# Fitting an antibody to a DUF4406 protein

One lysine sat at the center of this site, with the antibody's heavy chain packed against it and its light chain supplying an opposite charge. It belonged to the target, a DUF4406 domain-containing protein from Bacteroidota.

Target sequence: MKKCYIAGYIGDLPAEIYTANFEAAKQEVIALGFEPVSPLDLPHCHNRTWCDYMREDLIALLSCHSVYALRNWRKSPGATIEINLALSVGIHIIHQL

Starting antibody Fv: VH: QVQLQESGPGLVKPSQTLSLTCTVSGYSITSELLWNWIRQHPGKGLEWIGYINSIGVTEYNPSLKSRVTISRDTSKNQFSLKLSSVTAADTAVYYCARLGGKHQYWGQGTLVTVSS VL: DVVMTQSPLSLPVTLGQPASISCRSSQSLSFGNVNNYLEWFQQRPGQSPRLLIYGVSYRASGVPDRFSGSGSGTDFTLKISRVEAEDVGVYYCYQQFNSLDTFGQGTKLEIK

All structures and outcomes here came from a prediction model, and real binding may differ.

Antibody residues carry H: or L: for the heavy or light chain and are numbered sequentially along each, so the central Lys75 and other unprefixed residues are the target's. Each design was built on and compared with the parent sequence, meaning the best one so far.

## CDR-H2 beside Lys75

The first design, H:Tyr51Trp, brought a large predicted gain. Tyrosine had packed against Lys75, whereas tryptophan reached Arg74 too, and the backbone of H:Thr58 gained a hydrogen bond to that arginine. Lysine and arginine have long hydrocarbon stems, which the broader ring probably covered better. This became the parent sequence.

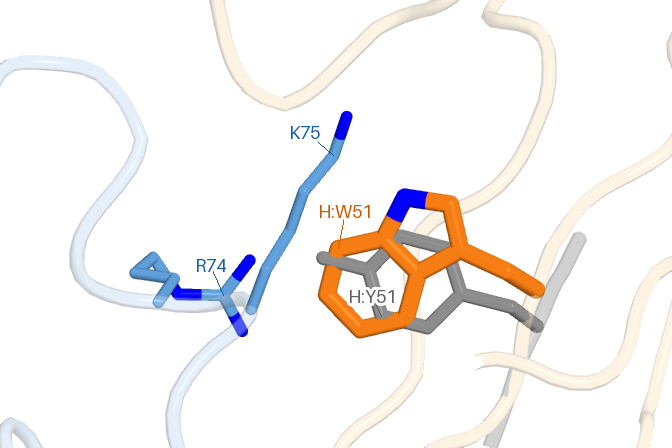
H:Tyr51Trp beside Arg74 and Lys75, with the old side chain in gray, the new one in orange and target residues in blue. These views use one predicted model apiece and draw its polar contacts as dashes; only those that persist from model to model count as bonds in the text.

Pairing H:Trp51Tyr with H:Ile55Val was predicted to be very harmful. The parent's tryptophan had rested on Arg74 and Lys75, and its isoleucine on Pro77 and Thr80, but the model could not place the new antibody reliably. Shrinking both side chains may have removed too much support, and the parent sequence stayed.

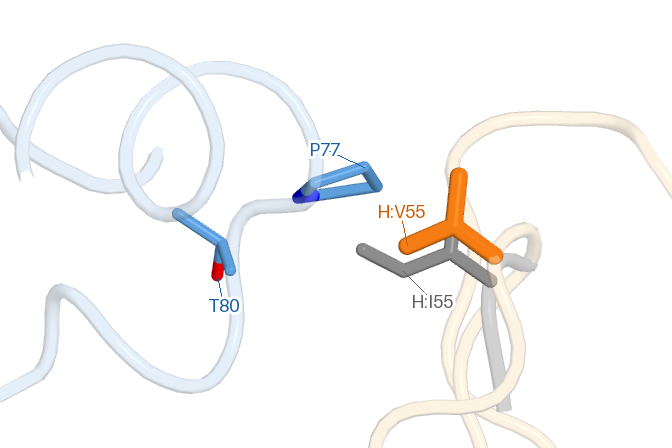
H:Ile55Val with Pro77 and Thr80.

## The light chain from Ile17 to Arg74

Together, L:Gln96Val, L:Phe97Gly and L:Ser99Asp in CDR-L3 were predicted to bind more tightly. Positions 96 and 99 had only grazed the target; now the valine's backbone hydrogen-bonded to Asn72 and the aspartate formed a salt bridge with Arg74. Glycine gave up the phenylalanine's packing on Arg71, while CDR-L1 lost some contacts with Ile17, Asn21 and Ala24. The new polar contacts may have outweighed those losses, though no single substitution could be credited. All three were carried forward.

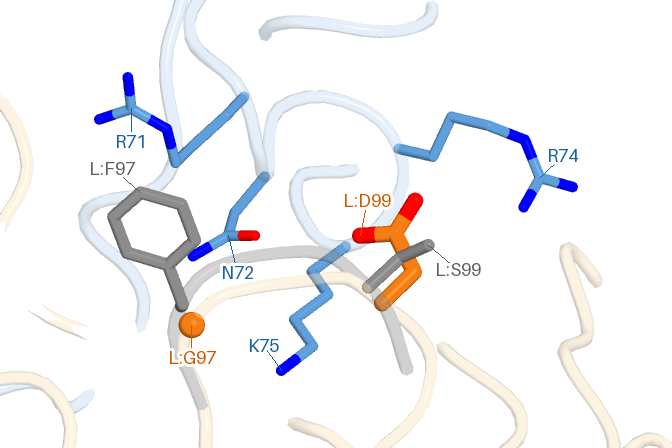
L:Ser99Asp and L:Phe97Gly with Arg71, Asn72, Arg74 and Lys75.

L:Asn36Phe in CDR-L1 was expected to hurt. Asparagine had packed on Ile17 and hydrogen-bonded to Asn21, while phenylalanine packed on Ile17 and Ala20 but could not make that bond. This helix face apparently valued a polar partner over extra hydrophobic surface, and asparagine was retained.

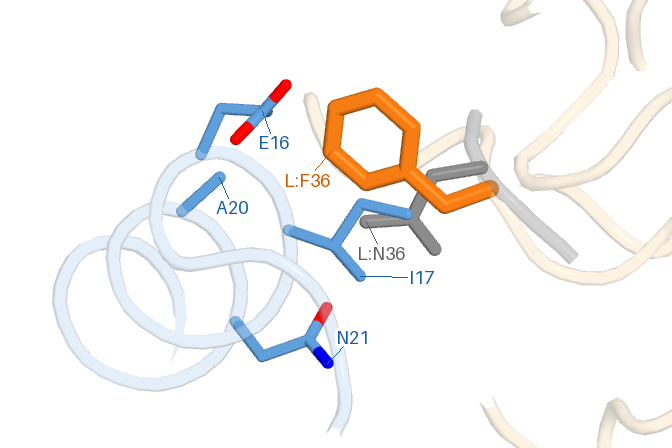
L:Asn36Phe beside Glu16, Ile17, Ala20 and Asn21.

Combining H:Gly100Pro with L:Asn98Val gave a predicted loss. In CDR-H3, proline made only glancing contact, as glycine had. In CDR-L3, a backbone hydrogen bond to Lys75 gave way to packing on Arg71, and CDR-L1 picked up contacts with Glu28 and Arg71. These contacts did not clearly explain the loss, and neither substitution was kept.

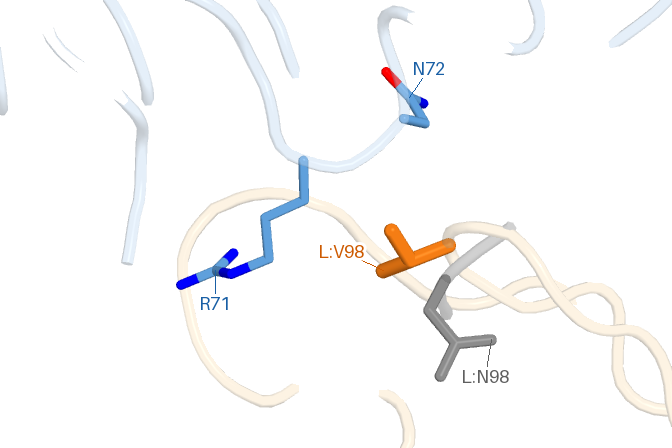
L:Asn98Val near Arg71 and Asn72.

## Around Arg71, Arg74 and Lys75

With H:Trp51Leu, the antibody was predicted to bind far more weakly. Tryptophan had lain against Lys75, but leucine yielded no dependable complex. Hydrophobicity alone seemed insufficient here, where a flat aromatic face could meet the positively charged side chain. Tryptophan stayed.

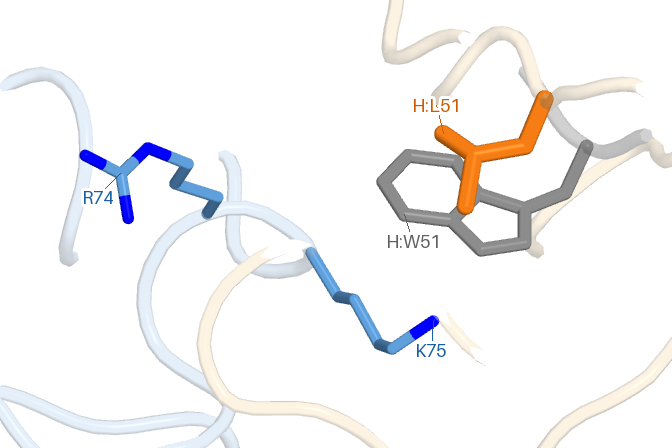
H:Trp51Leu with Arg74 and Lys75.

The design carrying H:Ile55Lys and L:Asp99Ile was predicted to be harmful. Lysine kept the packing on Pro77 but lost Thr80, and isoleucine replaced the salt bridge to Arg74 with simple packing. Either change could have mattered, as could adding positive charge near a basic patch. Both were dropped.

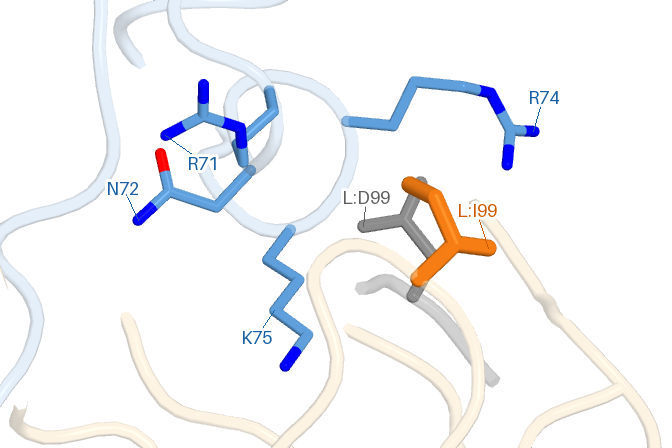
L:Asp99Ile with Arg71, Asn72, Arg74 and Lys75.

L:Asn98Asp was predicted to be harmless, with no clear benefit. The backbone hydrogen bond to Lys75 disappeared, and aspartate instead packed on Arg71 and formed a salt bridge with it. One polar contact seemingly paid for the other, leaving the parent sequence unchanged.

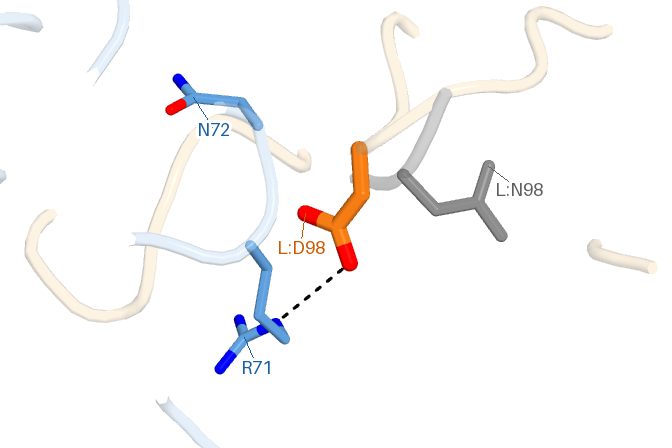
L:Asn98Asp beside Arg71 and Asn72.

A large predicted loss followed H:Asn53Leu. This CDR-H2 asparagine had hydrogen-bonded to the backbone of Lys75, and with leucine the model found no convincing arrangement. Leucine is similar in size but lacks the amide, which suggested that the bond helped anchor the loop. Asparagine remained.

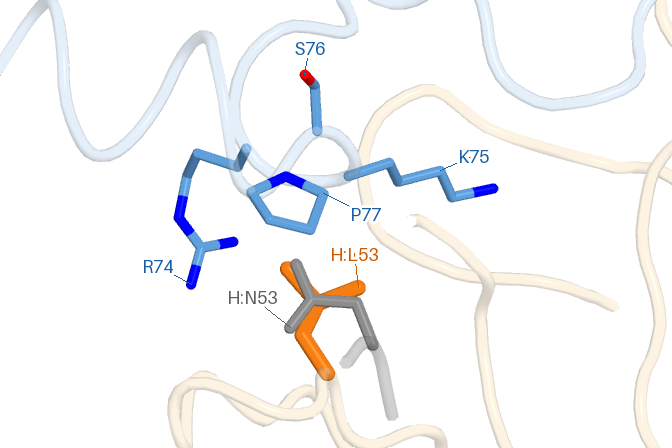
H:Asn53Leu with Arg74, Lys75, Ser76 and Pro77.

## CDR-H3 and the Tyr9 loop

H:Leu33Ala together with H:Gly100Phe was expected to help. Glycine had only brushed Asp12 and Leu13, whereas phenylalanine packed among Tyr9, Leu13, Asn72 and Lys75. Alanine surrendered the leucine's contact with Asp12, H:Glu32 let go of Trp50, and H:Leu34 left Tyr9. The ring plausibly filled an unused hollow, although it was never tested alone. Both substitutions entered the parent sequence.

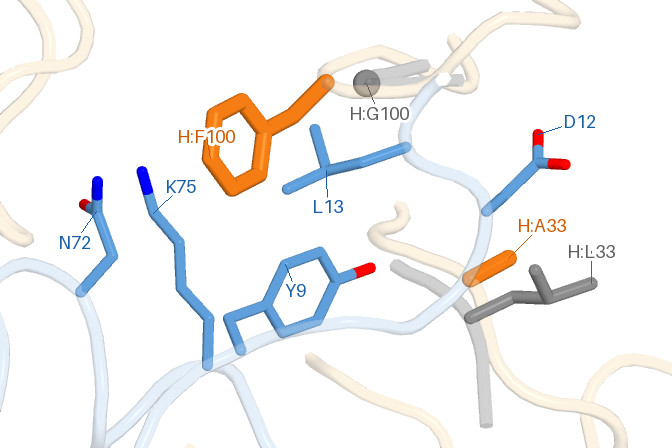
H:Gly100Phe and H:Leu33Ala with Tyr9, Asp12, Leu13, Asn72 and Lys75.

Next door, H:Gly101Asp was predicted to be helpful. Where glycine had scarcely met the loop, aspartate packed on Tyr9 and Asp12 and hydrogen-bonded to Tyr9 and the backbone of Asp12 and Leu13. H:His103 gained a hydrogen bond to Asp12 and H:Leu34 returned to Tyr9, though L:Asn98 lost its bond to Lys75. A carboxylate readily accepts hydrogen bonds from backbone amides, which may explain why it suited a spot so near another aspartate. It was carried forward.

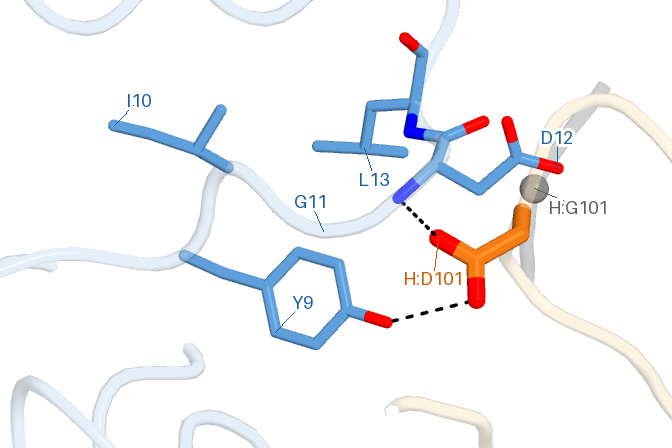
H:Gly101Asp with the loop from Tyr9 to Leu13.

## The Glu16 helix and the Lys75 patch

The light-chain framework substitution L:Tyr54Phe made no appreciable difference to predicted binding. Removing the hydroxyl ended the hydrogen bond and packing with Glu16, but the ring still covered Pro14 and Ile17. That bond therefore looked dispensable, although the parent sequence kept its tyrosine.

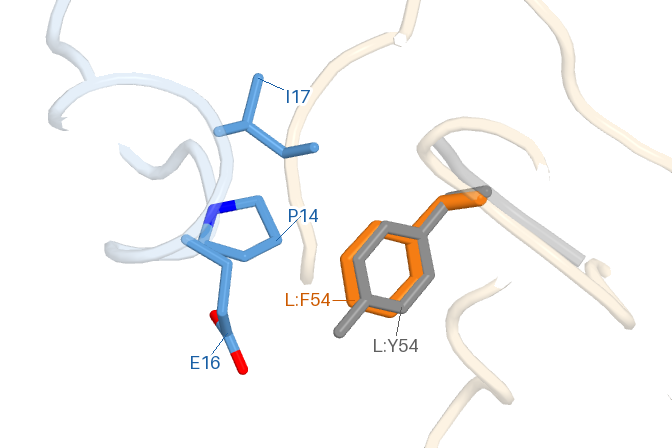
L:Tyr54Phe with Pro14, Glu16 and Ile17.

A design with H:Leu34Met, L:Tyr54Val and L:Asp99Ser was predicted to bind much more weakly. Methionine preserved the packing on Tyr9 and Lys75. Serine made a backbone hydrogen bond to Asn72, replacing an aspartate that by now hardly met the target, and L:Val34 gained packing on Asn21. At position 54, however, valine lost Glu16 and fell almost out of reach of Pro14 and Ile17. The missing ring was the likeliest cause, though it was not isolated, and the design was set aside.

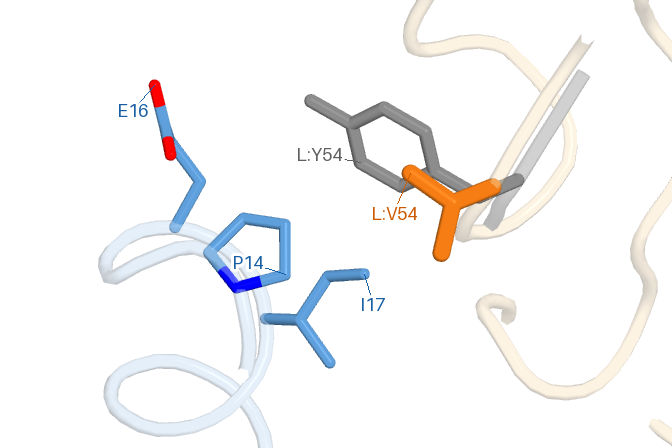
L:Tyr54Val with Pro14, Glu16 and Ile17.

The trio L:Asn36Tyr, L:Tyr37Pro and L:Gly97Arg was expected to hurt badly. In the parent, the asparagine had engaged Ile17 and Asn21, the tyrosine had packed on Arg71, and the glycine's backbone had hydrogen-bonded to Arg71. No trustworthy complex emerged afterward. Added bulk, a proline-distorted loop or repulsion between arginines could each have contributed, and none of the substitutions was adopted.

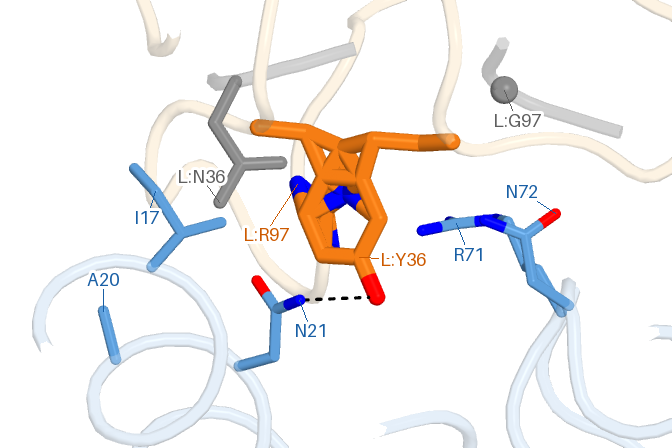
L:Asn36Tyr and L:Gly97Arg with Ile17, Ala20, Asn21, Arg71 and Asn72.

On its own, H:Trp51Tyr gave a predicted loss. Tyrosine held on to Lys75 but no longer reached Arg74, mirroring the first design and again suggesting that the wider ring mattered. Tryptophan was retained.

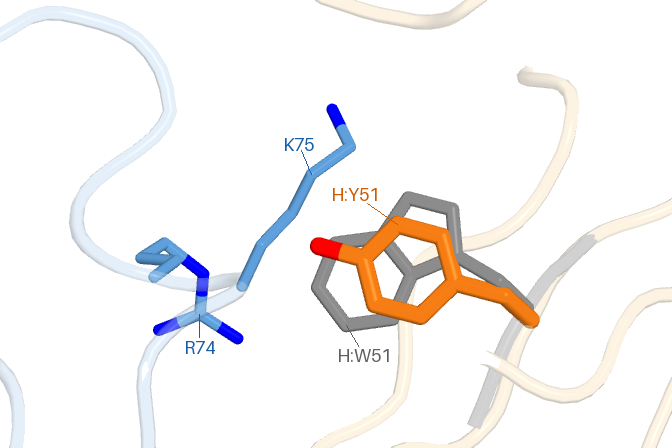
H:Trp51Tyr beside Arg74 and Lys75.

L:Val34Ile with L:Tyr58Arg was predicted to be strongly harmful. Isoleucine packed on Ala20 and Ala24, which valine had only skimmed, while arginine in CDR-L2 stayed against Glu16 but lost Ile17. Farther away, H:Trp51 slipped off Arg74, and H:Phe100 off Tyr9 and Asn72. The pair may have shifted the whole antibody at the heavy chain's expense, so the parent sequence stood.

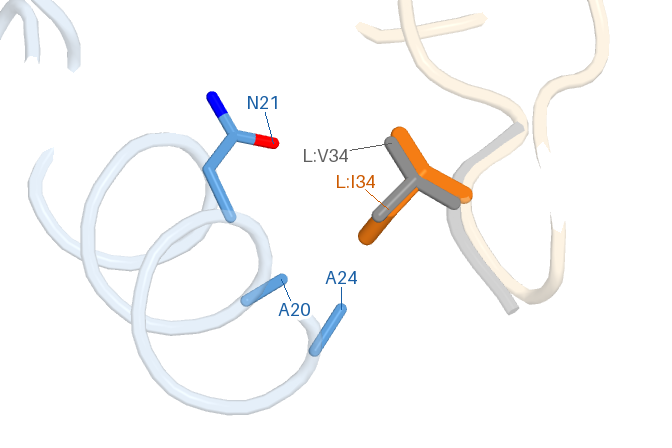
L:Val34Ile with Ala20, Asn21 and Ala24.

## What the target wants

The best design overall was the one completed by H:Gly101Asp, which also carried H:Leu33Ala, H:Tyr51Trp, H:Gly100Phe, L:Gln96Val, L:Phe97Gly and L:Ser99Asp. It was predicted to bind far more tightly than the starting antibody, with a confidently modelled interface.

Final antibody Fv: VH: QVQLQESGPGLVKPSQTLSLTCTVSGYSITSEALWNWIRQHPGKGLEWIGWINSIGVTEYNPSLKSRVTISRDTSKNQFSLKLSSVTAADTAVYYCARLFDKHQYWGQGTLVTVSS VL: DVVMTQSPLSLPVTLGQPASISCRSSQSLSFGNVNNYLEWFQQRPGQSPRLLIYGVSYRASGVPDRFSGSGSGTDFTLKISRVEAEDVGVYYCYQVGNDLDTFGQGTKLEIK

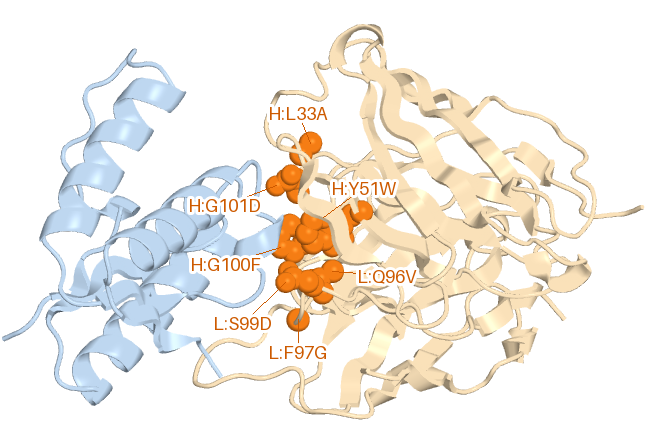
The final complex, with the target in pale blue, the antibody in pale orange and side chains that differ from the start as orange spheres.

Around Arg74 and Lys75, the predictions favored a broad aromatic ring at H:51 and a hydrogen-bonding asparagine at H:53, with H:Ile55 resting on Pro77 and Thr80. In the final model, H:Glu59 formed a salt bridge with Arg74 and L:Asp101 with Lys75. At the Tyr9 loop, they favored aspartate at H:101 and, with less direct evidence, phenylalanine at H:100, while H:Arg98 paired with Asp12.

On the light chain, the preferred pattern was an aromatic ring at L:54 over Pro14 and Ile17, with its hydroxyl optional, and asparagine at L:36 facing Asn21. L:Val96 and L:Gly97 met Asn72 and Arg71 through their backbones, and L:98 accepted either asparagine or aspartate.

The predictions argued against smaller side chains at H:51 and against hydrophobic replacements for H:Asn53 or L:Asn36. Losing the ring at L:54 or L:58, introducing proline into the loops, or adding positive charge near the basic patch also accompanied predicted losses, though only in combination with other substitutions.